Q: The target is the DUF3368 domain-containing protein from Cyanophyceae, possibly just one domain of it.
Target sequence: MIIVSDTSPITSLAAIGQLDLLRQLYSKILIPEAVYQELTGTATLVPGSSEVKTLEWIEVRQVTNRPLIVTLLEQQLDEGQRPNS
Starting minibinder sequence: SSYKVEKIPVSDNRYVIILRNSDGNPVLTGVATKDKDGKYHFEPIDASSDDDDDDIEALIRFAADLLSKAKDEKTFDKVIEAVEAMFNFAFGRR

Folding the sequences together gives this model.
Amino acid sequence: MIIVSDTSPITSLAAIGQLDLLRQLYSKILIPEAVYQELTGTATLVPGSSEVKTLEWIEVRQVTNRPLIVTLLEQQLDEGQRPNS
Amino acid sequence: SSYKVEKIPVSDNRYVIILRNSDGNPVLTGVATKDKDGKYHFEPIDASSDDDDDDIEALIRFAADLLSKAKDEKTFDKVIEAVEAMFNFAFGRR
Repeated sequence: MIIVSDTSPITSLAAIGQLDLLRQLYSKILIPEAVYQELTGTATLVPGSSEVKTLEWIEVRQVTNRPLIVTLLEQQLDEGQRPNS
Repeated sequence: SSYKVEKIPVSDNRYVIILRNSDGNPVLTGVATKDKDGKYHFEPIDASSDDDDDDIEALIRFAADLLSKAKDEKTFDKVIEAVEAMFNFAFGRR
């Protein structure tokens, strides 16, 4: 399971018809409320907007305790786990 | 539409993977090794230095994670194709 904290992986994979790859690799993805709003909150339909509304393996997390949620996202994105330093 | 991923065989079970931008500069480099069970293992090599373009850096990091998750040859090749297309959709003029 992975938190996808940017719209680009979703919009780009959806546009090329490969969004299901995220399900195959991660089983389930979490997107923050802010990412969901960015994908779905425009008058212009963007790739991935329908999918994040309907696919059960894409979970939206609303923030009710912002400091905790920010800490969790930063922990997932911790660059100290990259091998290329 | 200028990002390209190269899969360069360097031995029977080892490949150098290079994602190049439209100027031909590598933005992600790593080594993929196929183990005895046919499973791929990807290790990024590039020195991700201090680039302040957050959107490109985030997608590079996501692409490295995608490549690391591919378990068999078909999935790895599919991820390579998806990474190239993903970058061209998102940043094809950069």
Every structure and every ranking discussed here comes from computation; none has been measured in the laboratory. The first design carries one mutation, Ala82 to Phe. Ala82 sits in the binder's second helix, in only slight contact with the target's Leu13, Ile16 and Leu21. What happens when a large aromatic ring replaces that methyl group?

A: The design ranks far lower than the starting binder, which therefore remains the parent. With Phe82 the model no longer settles on a dependable placement of the binder, so there are no new contacts worth reading. The likely reason is size: the neighbouring target residues are hydrophobic, as Phe is, but a side chain this large may not fit where Ala did.

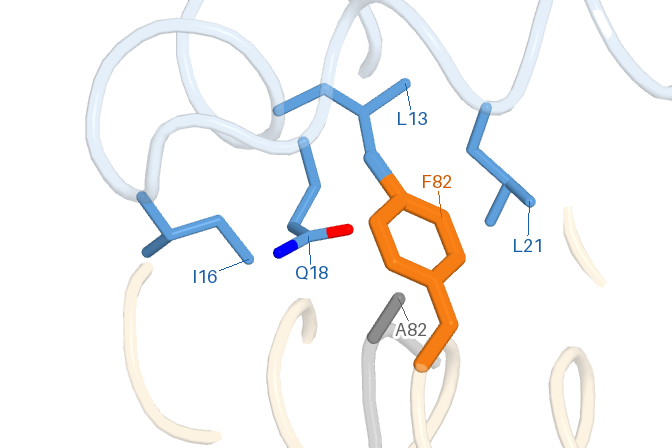
Ala82 to Phe, with the old side chain in gray, the new one in orange and target residues Leu13, Ile16, Gln18 and Leu21 in blue. In every panel, a dashed line is a polar contact in that particular model; the discussion ignores those that don't recur across predictions.

Q: Next is Lys78 to Leu, also in the second helix. In the parent, Lys78 has no steady contact with the target. Does a hydrophobic side chain find something to hold?

A: It does, yet the design ranks about level with the parent, and the mutation is not carried forward. Leu78 packs against the target's Gln18 and Leu21, contacts that Lys78 lacked. On paper that looks like an improvement, but the ranking doesn't reflect it, and the contacts don't show what offsets it. A new contact is not automatically a predicted gain.

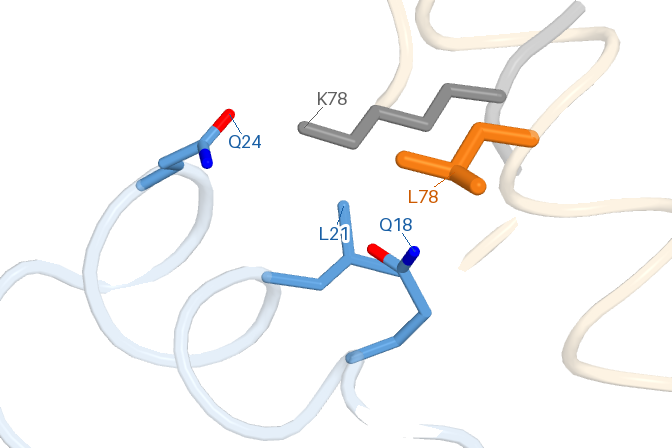
Lys78 to Leu, with target residues Gln18, Leu21 and Gln24.

Q: Now the first helix: Leu59 to Met. Leu59 lies against the target's Ser8 and Pro9. Both side chains are hydrophobic, so does the swap matter?

A: This design is predicted to bind better than the parent and becomes the new parent, so Met59 is kept. Met59 rests on the same two target residues, Ser8 and Pro9. Elsewhere, the binder's Lys78 now lies against the target's Leu21. A plausible reason is that Met's longer, more flexible chain adapts to this surface more easily than branched Leu while staying hydrophobic.

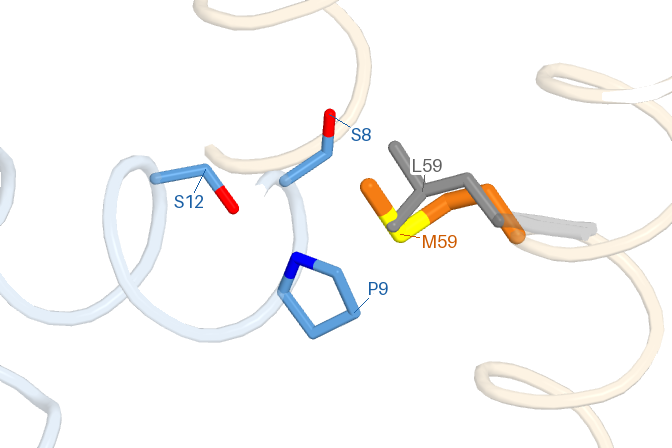
Leu59 to Met, with target residues Ser8, Pro9 and Ser12.

Q: With Met59 in place, the next mutation is Ala90 to His, near the end of the second helix. Ala90 makes only a faint contact with the target's Ser8. Could a polar ring do more here?

A: It makes many more contacts, but predicted affinity decreases, and the parent stays as it was. The His90 side chain hydrogen-bonds to the backbone of the target's Ser8, forms another hydrogen bond to Thr11, and packs against Ser8 and Ser12. The contacts by themselves don't explain the drop. Perhaps placing a larger, polar ring here costs more than those hydrogen bonds return.

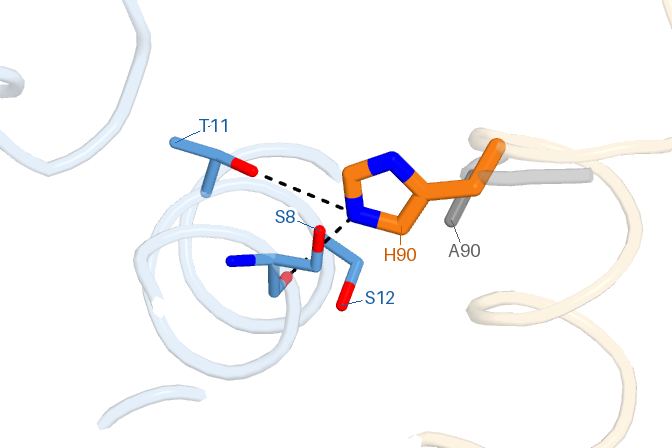
Ala90 to His, with target residues Ser8, Thr11 and Ser12.

Q: One position earlier in the same helix, take Phe89 to Val. Phe89 spreads over the target's Thr11, Ser12 and Ala15. What does trimming it to a small branched side chain do?

A: The design ranks higher than the parent and replaces it, so Val89 joins Met59. Oddly, the contact list shrinks: Val89 packs only against the target's Ser12, and the contacts with Thr11 and Ala15 are gone. Nothing in the contacts accounts for the gain. What can be said is that the wide coverage Phe gave was not needed for a better prediction.

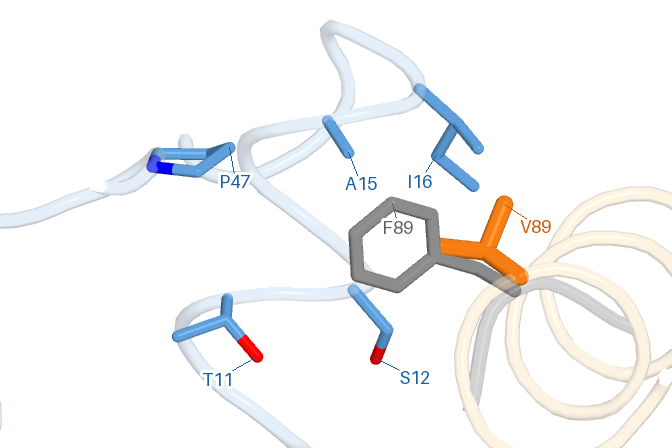
Phe89 to Val, with target residues Thr11, Ser12, Ala15, Ile16 and Pro47.

Q: Then is position 89 simply too tight for a ring? The next design tests Val89 to Tyr, starting from a Val that touches only the target's Ser12.

A: It ranks about the same as the parent, so Val89 stays. Tyr89 packs against Ser12 and regains contact with the target's Ala15. Since Tyr does as well as Val, while Phe ranked below Val, bulk alone cannot be what held Phe back. Tyr differs from Phe by a hydroxyl group, and that polarity may suit a surface that includes Ser12, though this is only an inference.

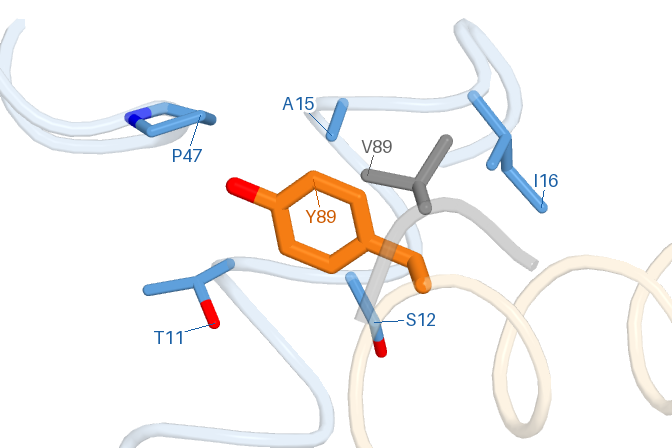
Val89 to Tyr, with target residues Thr11, Ser12, Ala15, Ile16 and Pro47.

Q: Back to the first helix, where Met59 sits on the target's Ser8 and Pro9. The mutation is Met59 to Trp. Aromatic rings often pack well against proline, so how does this one fare?

A: Its predicted affinity decreases sharply, and Met59 is retained. Trp59 still packs against Ser8 and Pro9, so the listed contacts look unchanged and cannot explain the size of the fall. The probable problem is bulk: Trp is larger and more rigid than either Leu or Met, the two side chains that fared better here.

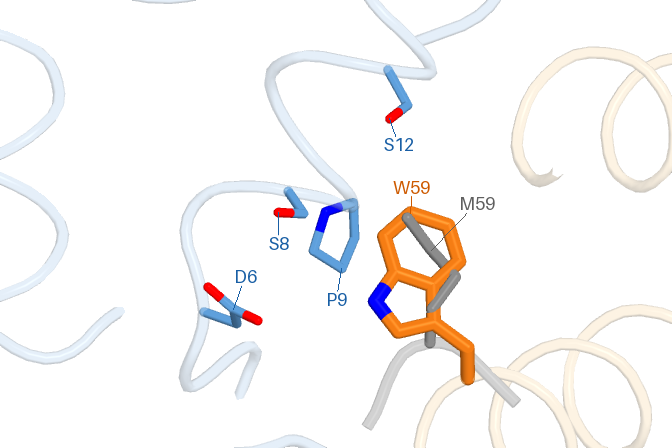
Met59 to Trp, with target residues Asp6, Ser8, Pro9 and Ser12.

Q: Further along the first helix is Leu66 to Met. Leu66 packs against the target's Tyr26, and its backbone hydrogen-bonds to that same residue. Does the Leu-to-Met swap matter here?

A: This design is predicted to bind better than the parent and takes its place, adding Met66 to Met59 and Val89. Met66 keeps the backbone hydrogen bond and the packing on Tyr26, and now also reaches the target's Leu21, Leu22 and Leu25. Other binder residues gain contacts too: Phe62 with Val4, Val79 with Leu25, and Met86 with Pro9. A long, flexible hydrophobic side chain probably suits this cluster of leucines.

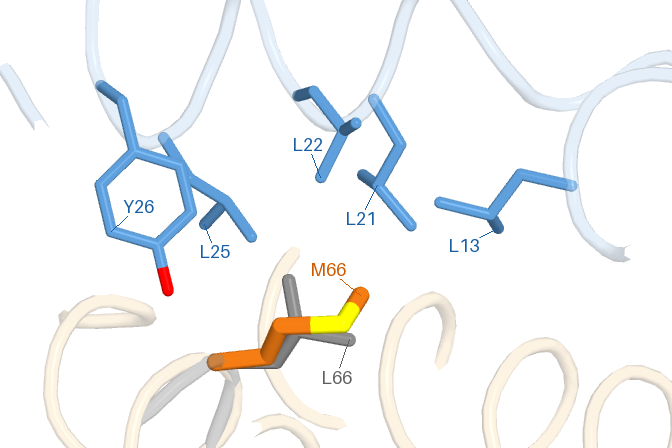
Leu66 to Met, with target residues Leu13, Leu21, Leu22, Leu25 and Tyr26.

Q: Met86, in the second helix, packs against the target's Pro9, Ser12 and Leu13. The next mutation is Met86 to Trp, which offers far more hydrophobic surface. Is that useful?

A: Not according to the model: the design ranks far lower, and Met86 stays. Trp86 touches the same three target residues, and the binder's Ala82 even picks up a contact with Gln18. The contact list therefore gives no warning. A reasonable inference is that the large, rigid ring is hard to accommodate at a position where flexible Met already fits.

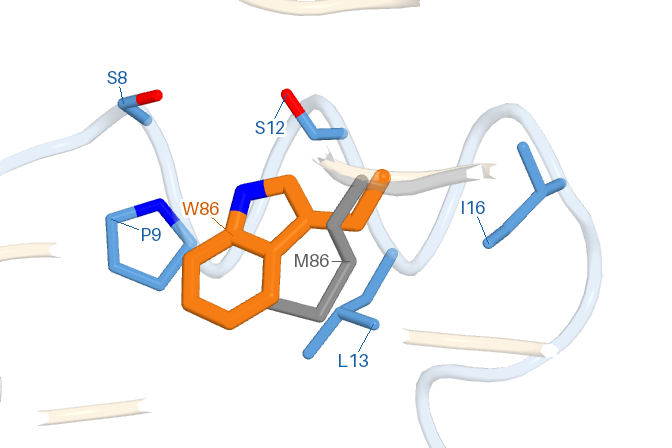
Met86 to Trp, with the old binder laid onto the new pose and target residues Ser8, Pro9, Ser12, Leu13 and Ile16.

Q: Away from the helices, consider Val27 to Ile, in the binder's third strand. Val27 has no steady contact with the target. Can one extra methylene group be felt from there?

A: Hardly: there is no real change in the ranking, and Val27 stays in the parent. Ile27 has no steady contact with the target either. That fits a conservative exchange, one hydrophobic branched side chain for another, at a position that takes no direct part in the interface.

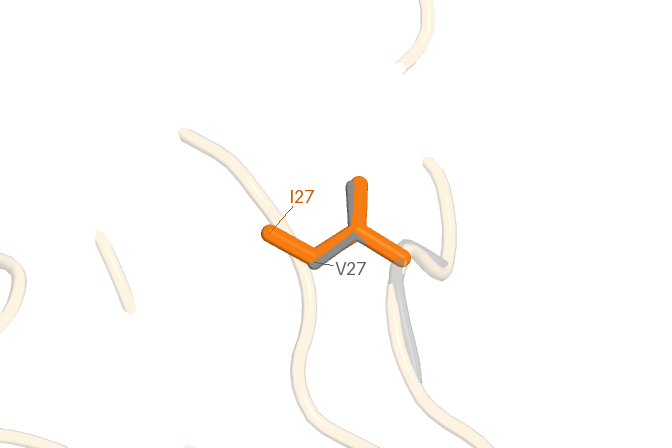
Val27 to Ile, with the old binder laid onto the new pose and no target residue close enough to be drawn.

Q: Ala85, in the second helix, packs against the target's Ile16. The mutation is Ala85 to Leu. Does a bigger hydrophobic side chain strengthen that contact?

A: The design comes out level with the parent, which keeps Ala85. Leu85 packs against Ile16, just as Ala85 did, and gains no further partner. The added hydrophobic surface seems to bring little, perhaps because it meets nothing new on the target.

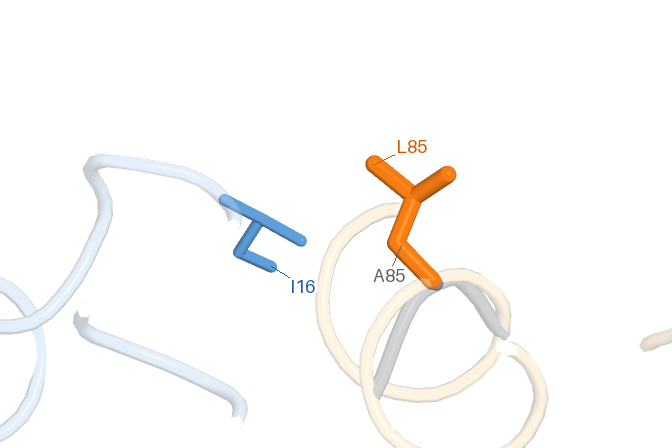
Ala85 to Leu, with the old binder laid onto the new pose and target residue Ile16.

Q: What about a charge at the same place? This design has Ala85 to Lys, again beginning from an Ala that packs against the target's Ile16.

A: Again the ranking is essentially unmoved, and Ala85 remains. Lys85 also packs against Ile16, presumably through the hydrophobic part of its long chain. Small, greasy and charged side chains all perform alike here, which suggests a tolerant position where neither size nor charge matters much to the prediction.

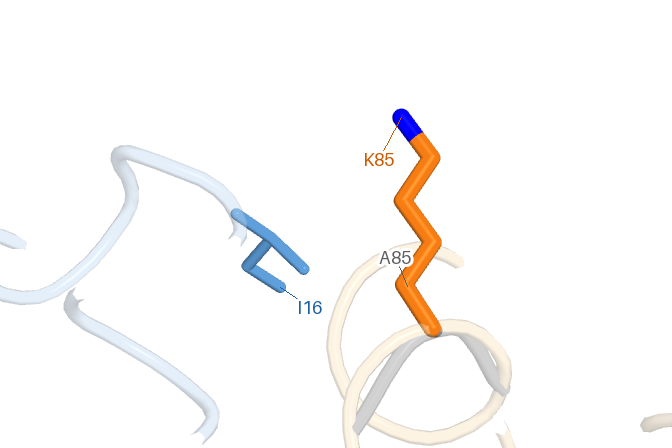
Ala85 to Lys, with the old binder laid onto the new pose and target residue Ile16.

Q: Returning to position 59, the mutation is Met59 to Asn. Met59 packs against the target's Ser8 and Pro9. With a serine there, might a shorter polar side chain be welcome?

A: The design is predicted to bind worse than the parent, so Met59 holds its place. Asn59 keeps the contact with Pro9 but loses Ser8, and the binder's Met86 loses its own contact with Pro9. Asn is shorter and polar, so it probably offers too little hydrophobic surface to this site.

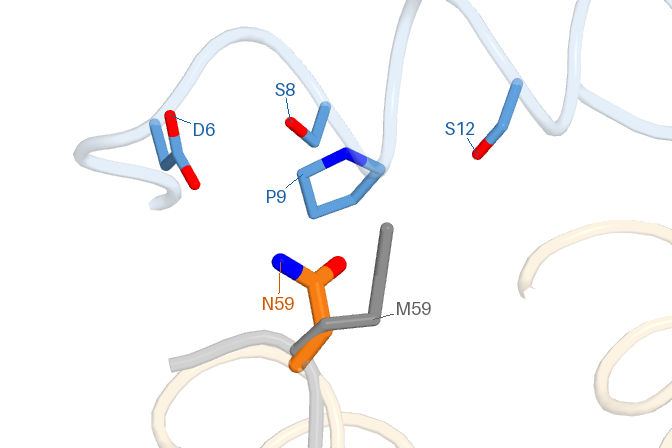
Met59 to Asn, with target residues Asp6, Ser8, Pro9 and Ser12.

Q: Met66 now covers the target's Leu21, Leu22, Leu25 and Tyr26, with its backbone hydrogen-bonded to Tyr26. The next mutation is Met66 to Tyr. Can an aromatic ring cover the same patch?

A: It covers the patch, yet the design ranks far below the parent, and Met66 is kept. Tyr66 retains all four packing contacts and the backbone hydrogen bond. The change shows up next door: the binder's Val79 loses both Leu21 and Leu25, while Asp65 gains a contact with Ile2. The bulkier, more rigid ring may be disturbing how its neighbours pack.

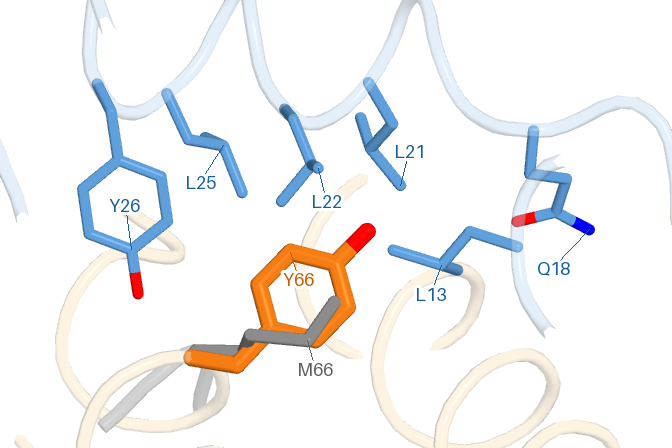
Met66 to Tyr, with target residues Leu13, Gln18, Leu21, Leu22, Leu25 and Tyr26.

Q: Position 89 again, this time Val89 to Ala. Val89 touches only the target's Ser12. If trimming Phe to Val was acceptable, can the side chain shrink further?

A: No, predicted affinity falls steeply, and Val89 stays. Ala89 still packs against Ser12, so the listed contact survives while the ranking collapses. The likeliest reading is that Ala leaves too little hydrophobic side chain here, although the contacts don't show why the penalty is so large.

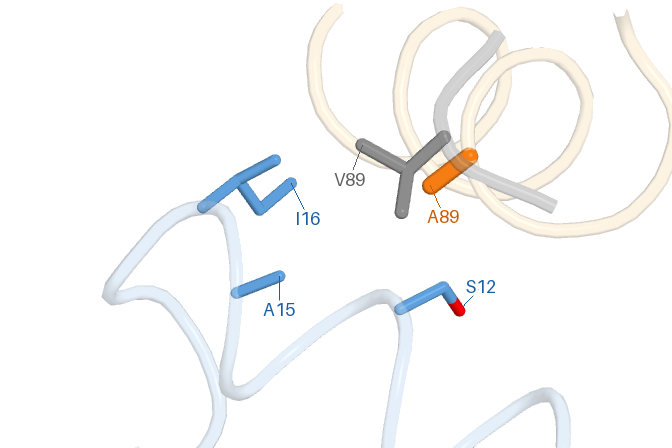
Val89 to Ala, with target residues Ser12, Ala15 and Ile16.

Q: And Met86 to Tyr, at the position where Met packs against the target's Pro9, Ser12 and Leu13?

A: This design also ranks far lower, and Met86 remains. Tyr86 keeps Ser12 and Leu13 but loses Pro9. Trp at this position kept all three contacts and did just as badly by rank, so the lost proline contact cannot be the whole story. What the two share is a bulky, rigid aromatic ring in place of a flexible chain.

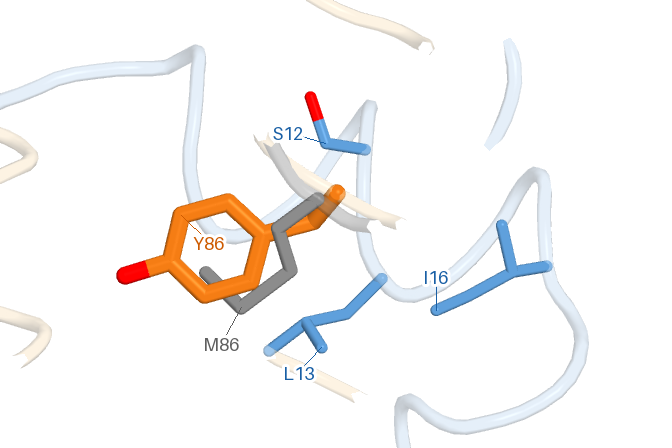
Met86 to Tyr, with the old binder laid onto the new pose and target residues Ser12, Leu13 and Ile16.

Q: Which design finishes as the best, and how does it compare with the starting binder?

A: The best is the parent that came through these last comparisons. It carries Leu59 to Met, Phe89 to Val and Leu66 to Met, and it ranks far above the starting binder.
Best binder sequence: SSYKVEKIPVSDNRYVIILRNSDGNPVLTGVATKDKDGKYHFEPIDASSDDDDDDIEAMIRFAADMLSKAKDEKTFDKVIEAVEAMFNVAFGRR

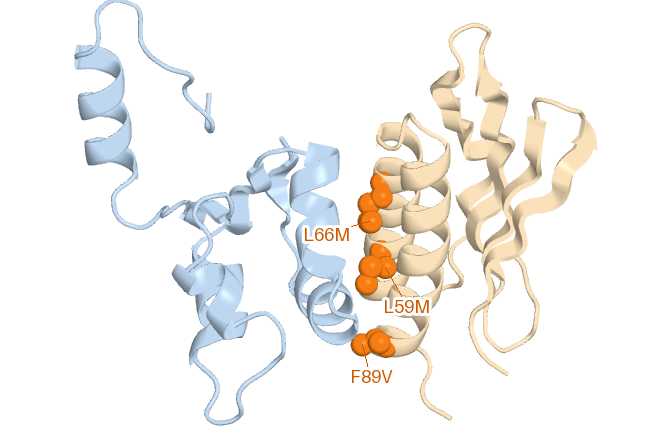
The whole final complex, with the target in pale blue, the binder in pale orange and the side chains that differ from the start as orange spheres.

Q: What, then, does this target want from a binder?

A: The predictions favor two helices laying a mostly hydrophobic face against the target's own helical residues, from Ser8 to Tyr26. In the first helix, positions 59 and 66 favor Met: long, flexible and hydrophobic. Leu ranks lower at both, and the aromatics tried, Trp at 59 and Tyr at 66, rank far lower. Asn at 59 also loses ground. Around them, Phe62 packs on Val4, Pro9 and Leu22, Asp65 hydrogen-bonds to Tyr26, and Lys69 packs on Leu25 and Tyr26; none of these three was varied, so their importance is untested.

In the second helix, position 86 favors Met over Trp or Tyr. Position 89 needs more than Ala; Val and Tyr serve equally well, and Phe less well. Position 82 favors a small residue over Phe, and position 90 prefers Ala to His. Positions 78 and 85 are tolerant, so they leave room for changes made for other reasons.

Avoid, above all, putting large aromatic rings into places that a flexible or small side chain already fills, and don't judge a mutation by its contact count: several designs kept or gained contacts and still ranked lower. One open question is the binder's Asp55, which sits near the target's Asp6. Like charges repel, so a neutral or positive residue there is a reasonable idea, but no design here tests it.